The target is the Obg domain of the GTPase Obg from Nitrosococcus oceani.

Target sequence: MKFIDEAIIKVQAGAGGHGCLSFRREKFIPFGGPDGGDGGNGGSIYLIADKNINTLVDFRHQHHFRARRGENGRGRLQTGKSSEDIYIPVPLGTEAWEAETGELLGDLTRPGQTLLVAKGGAHGLGNARFKSSTNRAPRKTTQGKPGEERTLRLELKLL

Starting binder: MTEAEGNEYIRQMNEADKAGSAAAFRAVLRDMLRQLAADGESREIILLVYDLYMDQVEELEAQ

Predicted structure:
């Protein structure tokens, strides 16, 4: 038998945190220069080949994996903390397919091999980034970007 | 609203997000917006702050 096991899982990477609107001394009052910090990046999701895992049976409950959002930035140029990535252990010989498109994302054949399956969202920019000679007290920030969301079809190929 | 007060609101929002609590996040955002209004902040800035953080409330509520 070439195929023994398959599973469908949903993966949701974290969104980036927002940039901050801040000014020195009092937030949102342009007495001093802008000092809003950037957000942190959202967590990404990987598969990782683990020689000690031999089946996809735990995934048959249609498991959802969700990485955390990056922190929002704060004043005093404080960058929000980026969130940790999630590594989902799978057996050696696991293939990962994007279920909606049918695209092969990768094949996990070596112990410790990783495959990125959902990328975390990029952080937003704080207002400090928008200071210029013509706008010394910018009120502009950007939002963090959404993280990737995918439905994966996992196939375990054993002899 | 002072810079220190604003940073404390944002810290509390970051903690509410970590806890997965839309209710806590919304409560902190509401308090922040109310203080901005009480301090006489412009409507433009209040709406910008609302728009910036409200999408995160919606994301938490969808979980």
């Amino acid at each position: 038998m070439k195929f023994i096991d398959e599973a469908i899982i949903k993966v949701q990477a974290g969104a980036g945190g927002h940039g901050c609107l801040s000014f020195r001394r009092e937030k949102f009052i342009p007495f001093g220069g802008p000092d809003g910090g950037d957000g942190g990046n959202g967590g990404s999701i990987y598969l990782i080949a683990d020689k000690n895992i031999n089946t996809l049976v735990d995934f048959r409950h249609q498991h959802h994996f969700r990485a955390r959002r990056g922190e929002n930035g704060r004043g005093r140029l404080q960058t929000g903390k980026s969130s940790e990535d999630i590594y989902i252990p799978v057996p050696l010989g696991t293939e990962a397919w994007e279920a909606e498109t049918g695209e092969l994302l990768g094949d996990l054949t070596r112990p410790g091999q990783t495959l990125l399956v959902a990328k975390g969202g990029a952080h937003g920019l704080g207002n400090a980034r928008f200071k210029s000679s013509t706008n010394r007290a910018p009120r502009k920030t950007t939002q963090g970007k959404p993280g990737e969301e995918r439905t994966l079809r996992l196939e375990l190929k054993l002899l | 609203m002072t810079e220190a007060e604003g940073n404390e609101y944002i810290r509390q929002m970051n903690e509410a997000d970590k806890a997965g609590s839309a209710a806590a996040f919304r409560a902190v955002l509401r308090d922040m917006l109310r203080q901005l209004a009480a301090d006489g902040e412009s409507r433009e800035i209040i709406l910008l702050v609302y728009d910036l953080y409200m999408d995160q409330v919606e994301e938490l509520e969808a979980q």

All structures and outcomes here are computed predictions about the interface, and none has been tested by experiment.

## Mutant 1

Problem: How does E3R+I10Q+L36Q+E41F compare with the starting binder, the first reference?

Solution: It is strongly disfavored by the calculation. In the reference, binder E3 hydrogen-bonds to target S22 and forms a salt bridge with target R76, while binder I10 rests against target R74. Binder L36 and E41 make no steady contact. Reversing the charge beside R76 may hurt, but the mutant has no reliable pose and no mutation is isolated.

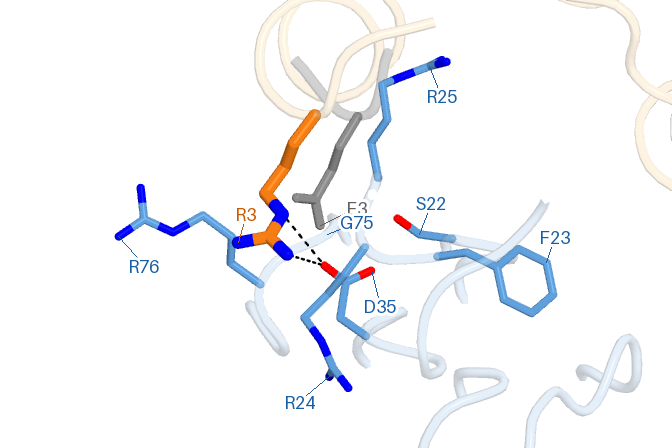
E3R near target S22, D35 and R76, with the old side chain gray, the new one orange and target residues blue. Only one of the repeated predictions is pictured each time, with dashes for its possible hydrogen bonds; the text counts only contacts that most of the models share.

## Mutant 2

Problem: What does N7K+I45F do to the starting binder?

Solution: It comes out far behind in the prediction. Binder N7 originally hydrogen-bonds to the backbone of target G75, and binder I45 lies against target L21 and R139. Lysine near target R74 may be repelled, or phenylalanine may be too bulky, but the mutant's placement is too uncertain to tell.

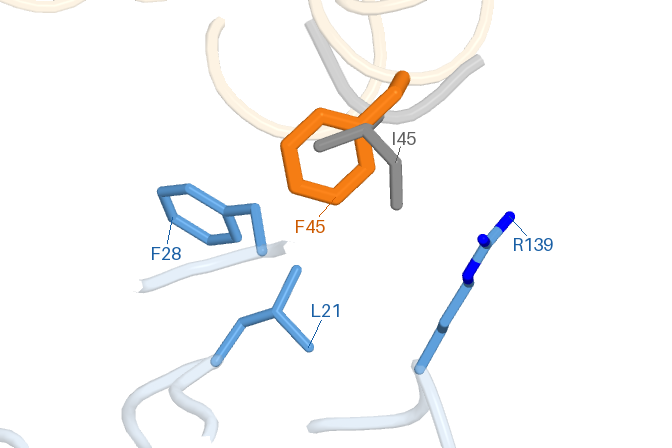
I45F overlaid on the reference pose, with target L21, F28 and R139.

## Mutant 3

Problem: How does L48K fare alone?

Solution: It is inferior by the score. Binder L48 makes a hydrophobic contact with target L21, which a charged side chain plausibly weakens in this setting. No dependable pose shows where the lysine goes.

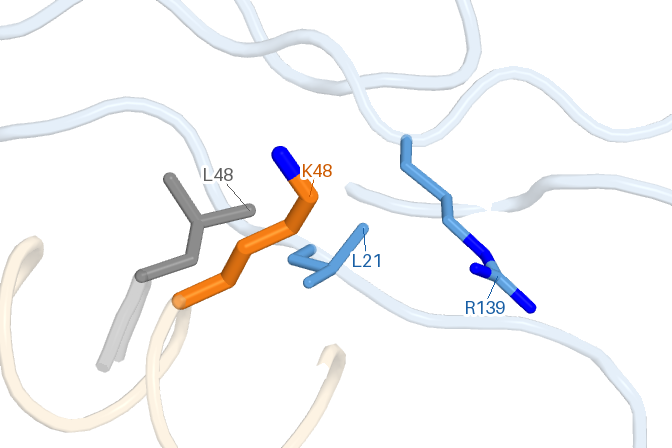
L48K beside target L21 and R139.

## Mutant 4

Problem: What happens with I45K+L48F?

Solution: The pair is expected to hurt. Both original binder residues touch target L21, and I45 also meets target R139. The mutant cannot be placed reliably, so disruption of this hydrophobic patch, or repulsion between lysine and R139, remains an inference.

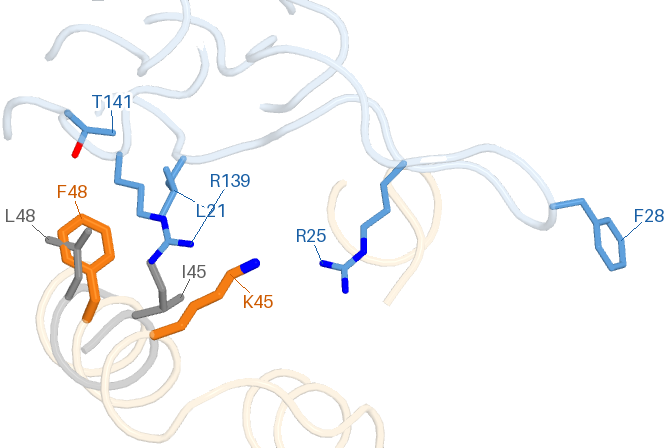
I45K+L48F near target L21, R139 and T141.

## Mutant 5

Problem: Where does K18Y+L52T stand against the starting binder?

Solution: It comes out ahead in the prediction and becomes the reference. Binder Y18 keeps the packing and backbone hydrogen bond with target R68 but gives up the lysine's salt bridge to target E71. Binder E15 no longer sits near that like-charged glutamate, although binder E3 now approaches target E26. Binder T52 preserves the contacts with target H18, and its backbone gains a hydrogen bond to target Q143. Either mutation could supply the benefit.

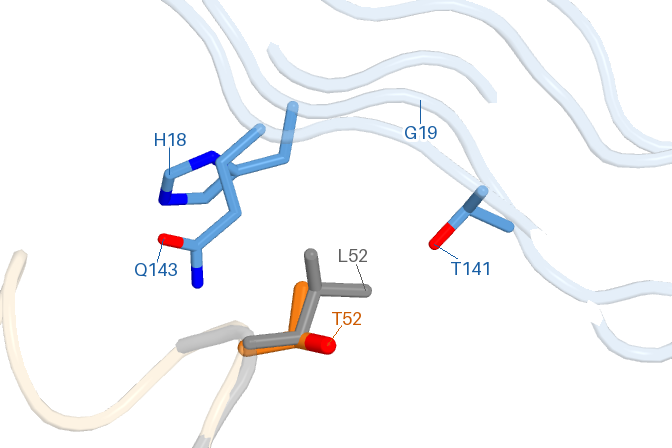
L52T with target H18, G19, T141 and Q143.

## Mutant 6

Problem: What follows from adding R11K+L47Q+L48K+E58R?

Solution: The set is predicted to be advantageous, and all four mutations carry forward. Binder L48 only grazes target L21 and R139 in the current reference, whereas K48 lies against target T141 and hydrogen-bonds to it. Binder position 11 still just brushes target R74, and positions 47 and 58 make no steady contact. Unlike in mutant 3, lysine may have little hydrophobic contact to sacrifice, though its contribution is not isolated.

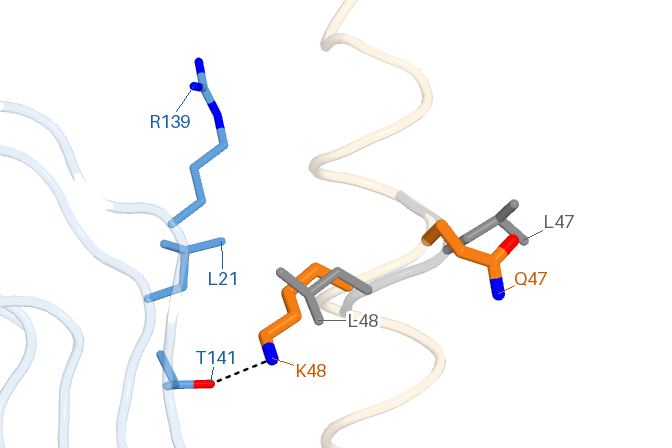
L47Q+L48K with target L21, R139 and T141.

## Mutant 7

Problem: How does the reference respond to N14D+I45L?

Solution: The change is predicted to be very damaging. Binder N14 hydrogen-bonds to target N72, including its backbone, and binder I45 contacts target L21 and R139. Aspartate lacks asparagine's side-chain donor and would put negative charge beside target E71. That is a plausible cause, but no trustworthy pose emerges, and leucine's different branching may also matter.

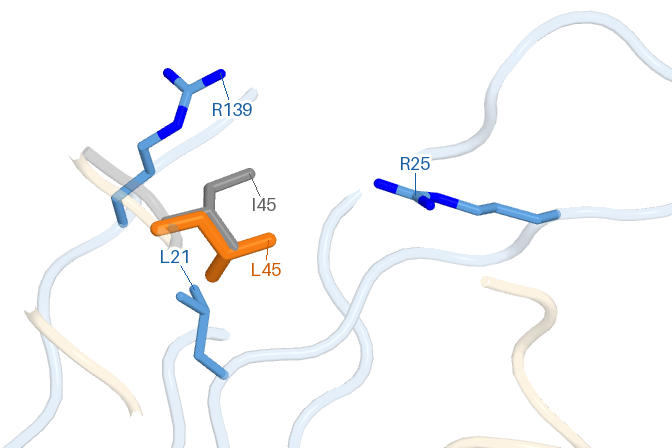
I45L overlaid on the reference pose, with target L21, R25 and R139.

## Mutant 8

Problem: What is the effect of E41Q+K48R?

Solution: It is disfavored by the calculation. Glutamine at binder loop position 41 loses the salt bridge to target R25. Binder R48 hydrogen-bonds to the backbone of target R139 instead of engaging target T141, and binder I45 loses contact with target L21. The new bond apparently fails to offset these losses.

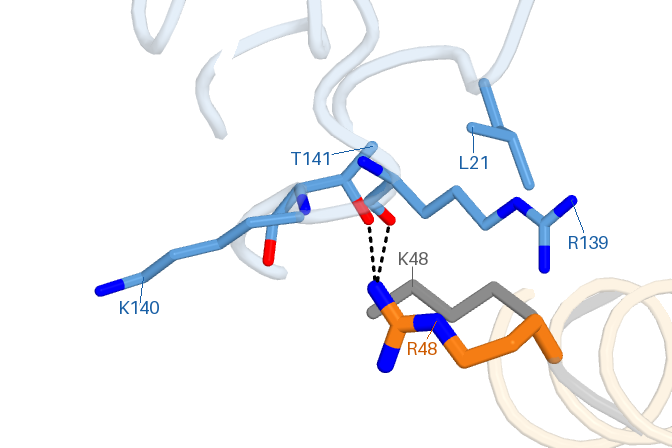
K48R among target L21, R139, K140 and T141.

## Mutant 9

Problem: What does M1D do at the binder's N terminus?

Solution: It is far inferior by the score. The backbone of binder M1 hydrogen-bonds to target R25, and the mutant has no reliable placement. Aspartate could in principle keep a backbone bond, so the contacts do not explain this result.

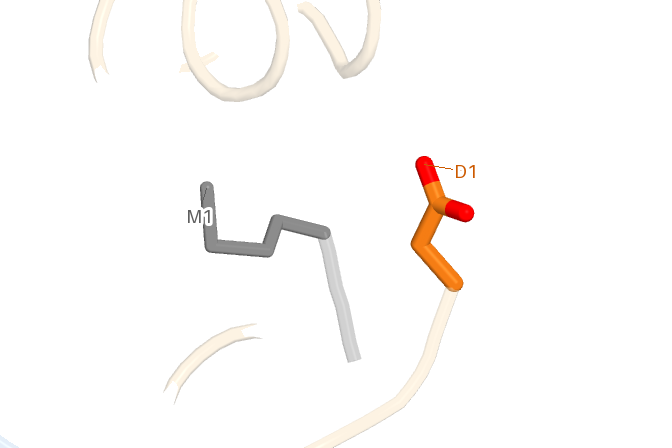
M1D overlaid on the reference pose, with no target residue close enough to draw.

## Mutant 10

Problem: How does A27R+I45L+K48Q+T52L compare?

Solution: It comes out well behind in the prediction. Binder L45 retains target L21 but loses target R139. Binder Q48 trades target T141 for contact with L21 and a hydrogen bond to the R139 backbone. The binder backbone at positions 51 and 52 loses its hydrogen bonds to target Q143, and binder position 27 remains without steady contact. The third helix may be seated less well, though no single mutation can be blamed.

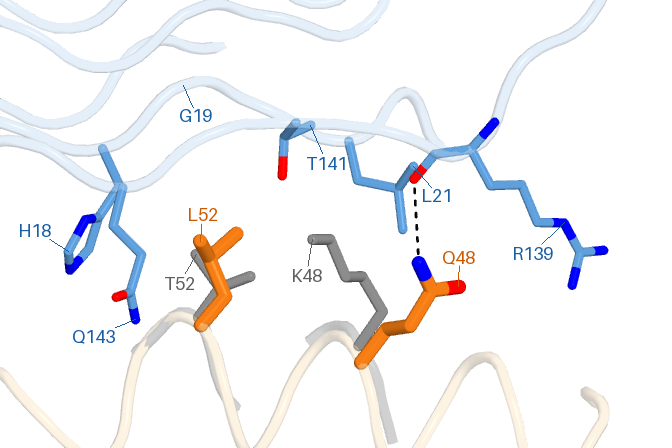
K48Q+T52L with target H18, L21, R139, T141 and Q143.

## Mutant 11

Problem: What comes of A4L+Y18T+E44T+E59V?

Solution: It is expected to hurt greatly. In the reference, binder E59 forms a salt bridge with target R69, binder Y18 leans on target R68, and binder A4 and E44 skim target R76 and R139, respectively. Removing acids that face arginines probably costs attraction, but there is no dependable mutant pose to confirm it.

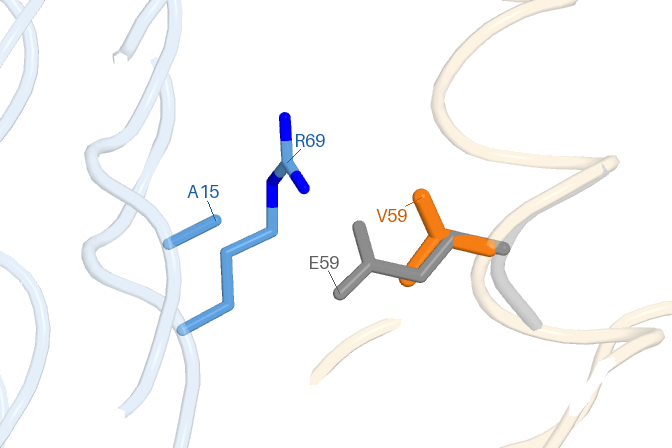
E59V overlaid on the reference pose, with target A15 and R69.

## Mutant 12

Problem: How does D55Y+E59D fare in the third helix?

Solution: It comes out behind in the prediction. Binder Y55 rests against target Q143 but forfeits the aspartate's hydrogen bond to target H18. Binder D59 keeps the salt bridge to target R69. The lost hydrogen bond is a likely cost, although the shorter acid may contribute.

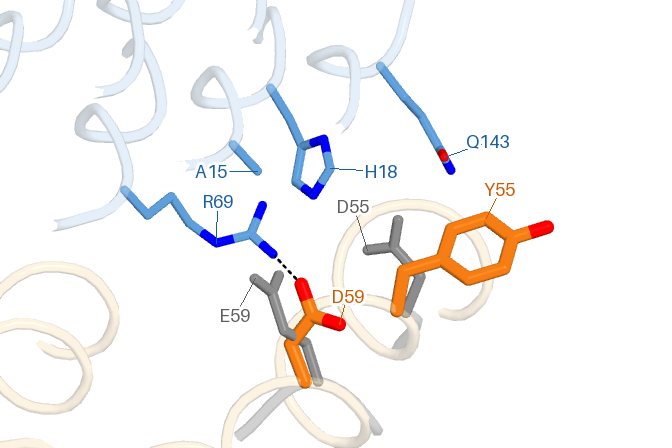
D55Y+E59D with target H18, R69 and Q143.

## Mutant 13

Problem: What happens with E3L+Y18M+E44D+E59K?

Solution: The calculation heavily disfavors it. Leucine cannot reproduce binder E3's salt bridge to target R76, and lysine reverses the charge facing target R69. The other mutations alter binder side chains beside target R68 and R139. With the pose uncertain, poorer charge matching is only a likely explanation.

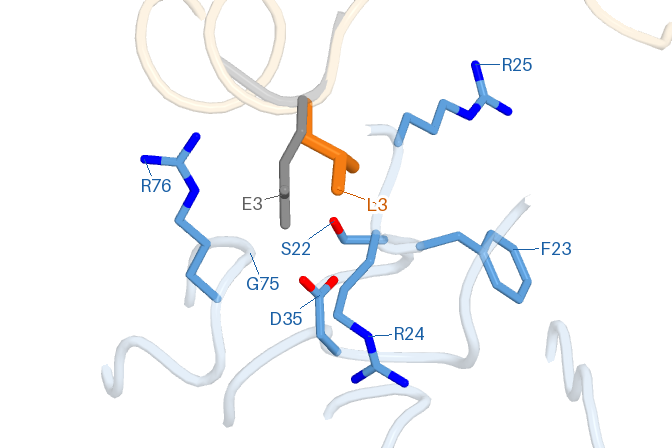
E3L overlaid on the reference pose, with target S22, D35 and R76.

## Mutant 14

Problem: What does K48I do by itself?

Solution: It is superior by the score and becomes the reference. Binder I48 settles against target L21, giving up the lysine's contacts with target T141, and binder T52 loses its backbone hydrogen bond to target Q143. Hydrophobic packing by isoleucine appears to outweigh both losses.

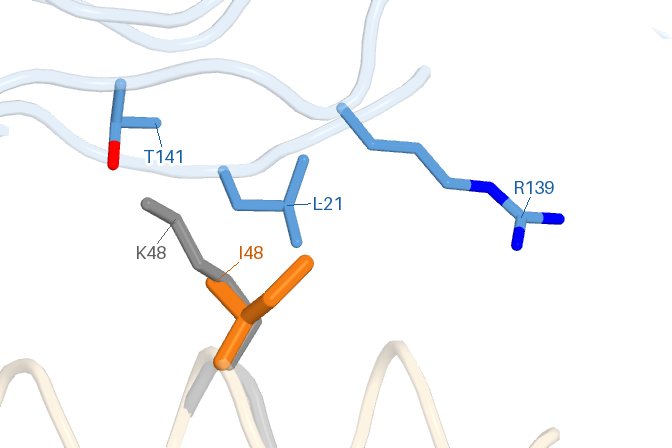
K48I beside target L21, R139 and T141.

## Mutant 15

Problem: Where does D55S+Q56Y stand?

Solution: It is predicted to be severely damaging. Binder D55 now only brushes target H18 and Q143, while binder Q56 lies against target R69 and hydrogen-bonds to target N72. A bulky ring may not fit the glutamine's polar site, though the mutant yields no reliable pose.

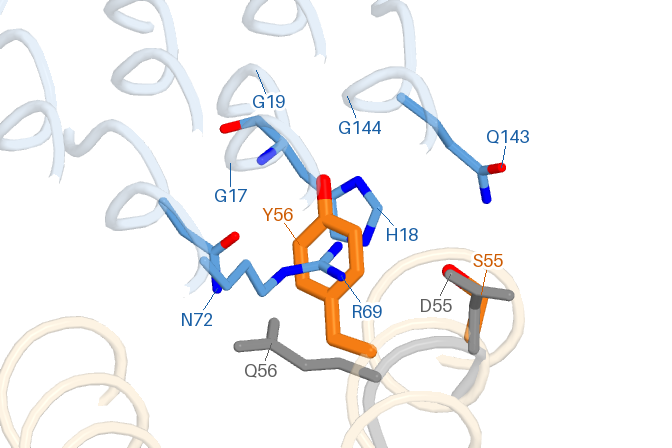
D55S+Q56Y overlaid on the reference pose, with target H18, R69, N72 and Q143.

## Mutant 16

Problem: What is the effect of E44K+T52F?

Solution: It is markedly inferior by the score. Binder E44 forms a salt bridge with target R139 in this reference, and binder T52 sits against target H18. Lysine could repel the arginine and phenylalanine could crowd the histidine, but the mutant's placement is too uncertain to show either.

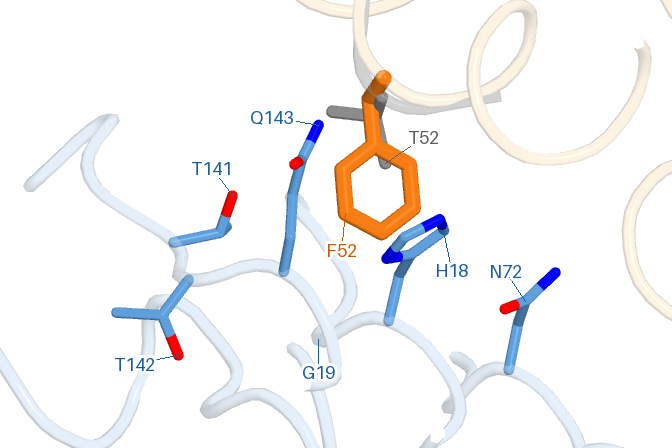
T52F overlaid on the reference pose, with target H18, N72 and Q143.

## Mutant 17

Problem: How does E3D+D55S compare?

Solution: It is favored by the calculation and becomes the reference. Binder D3 keeps the salt bridge to target R76, loses the hydrogen bond to that residue's backbone, and gains a backbone-to-backbone bond with target R25. Binder T2 now touches target R25 and E26, and binder N7 meets target R74. Binder S55 hydrogen-bonds to target H18. The shorter acid may let the N terminus settle closer, but either mutation could help. Serine's presence here also suggests that Q56Y is the difficulty in mutant 15.

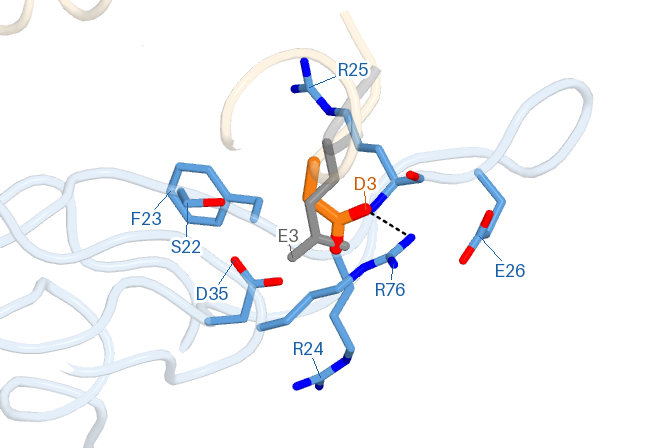
E3D with target R25, E26, D35 and R76.

## Mutant 18

Problem: What follows from D3R+Q56A?

Solution: It comes out far behind in the prediction. Binder R3 gains salt bridges to target E26 and D35, but loses the one to target R76 and sits near the positive charges of target R24 and R76. Binder T2 loses its packing with target R25 and E26. Binder A56 cannot make the glutamine's hydrogen bonds to target R69 and N72. New polar contacts from binder N14, D17 and S55 apparently do not compensate.

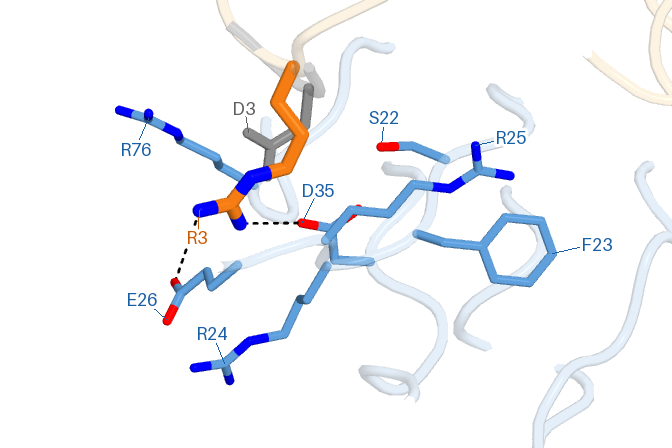
D3R among target R24, E26, D35 and R76.

## What the predictions favor

Mutant 17 is the best design overall, far ahead of the start in the prediction and with a confidently modelled interface. It carries E3D+R11K+K18Y+L47Q+L48I+L52T+D55S+E58R.

Final binder: MTDAEGNEYIKQMNEADYAGSAAAFRAVLRDMLRQLAADGESREIIQIVYDTYMSQVRELEAQ

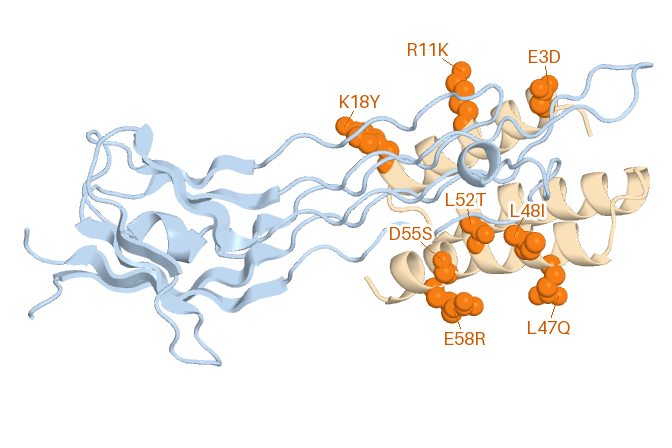
The final complex, with the target pale blue, the binder pale orange and side chains that differ from the start as orange spheres.

The predictions favor a binder that meets this target's arginine-rich loops with acids: binder D3 with target R76, E41 with R25, E44 with R139, and E59 with R69. They also favor a compact hydrophobic patch, with binder I45 and I48 against target L21. Isoleucine's advantage over lysine at 48 is the only gain traced to a single mutation, and most other preferences are inferred from combinations.

Around these contacts, the favored design uses small or medium polar side chains. Binder N7 and N14 hydrogen-bond to the target backbone at G75 and N72, binder T52 and S55 engage target H18, and binder Q56 links target R69 and N72. The larger binder Y18 rests against target R68.

The calculation disfavors mutants that remove or reverse the interface acids, put aromatic rings at binder positions 45, 48, 52, 55 or 56, or replace the amides at 7, 14 and 56. It also disfavors aspartate at binder position 1, so negative charge seems useful only at particular sites.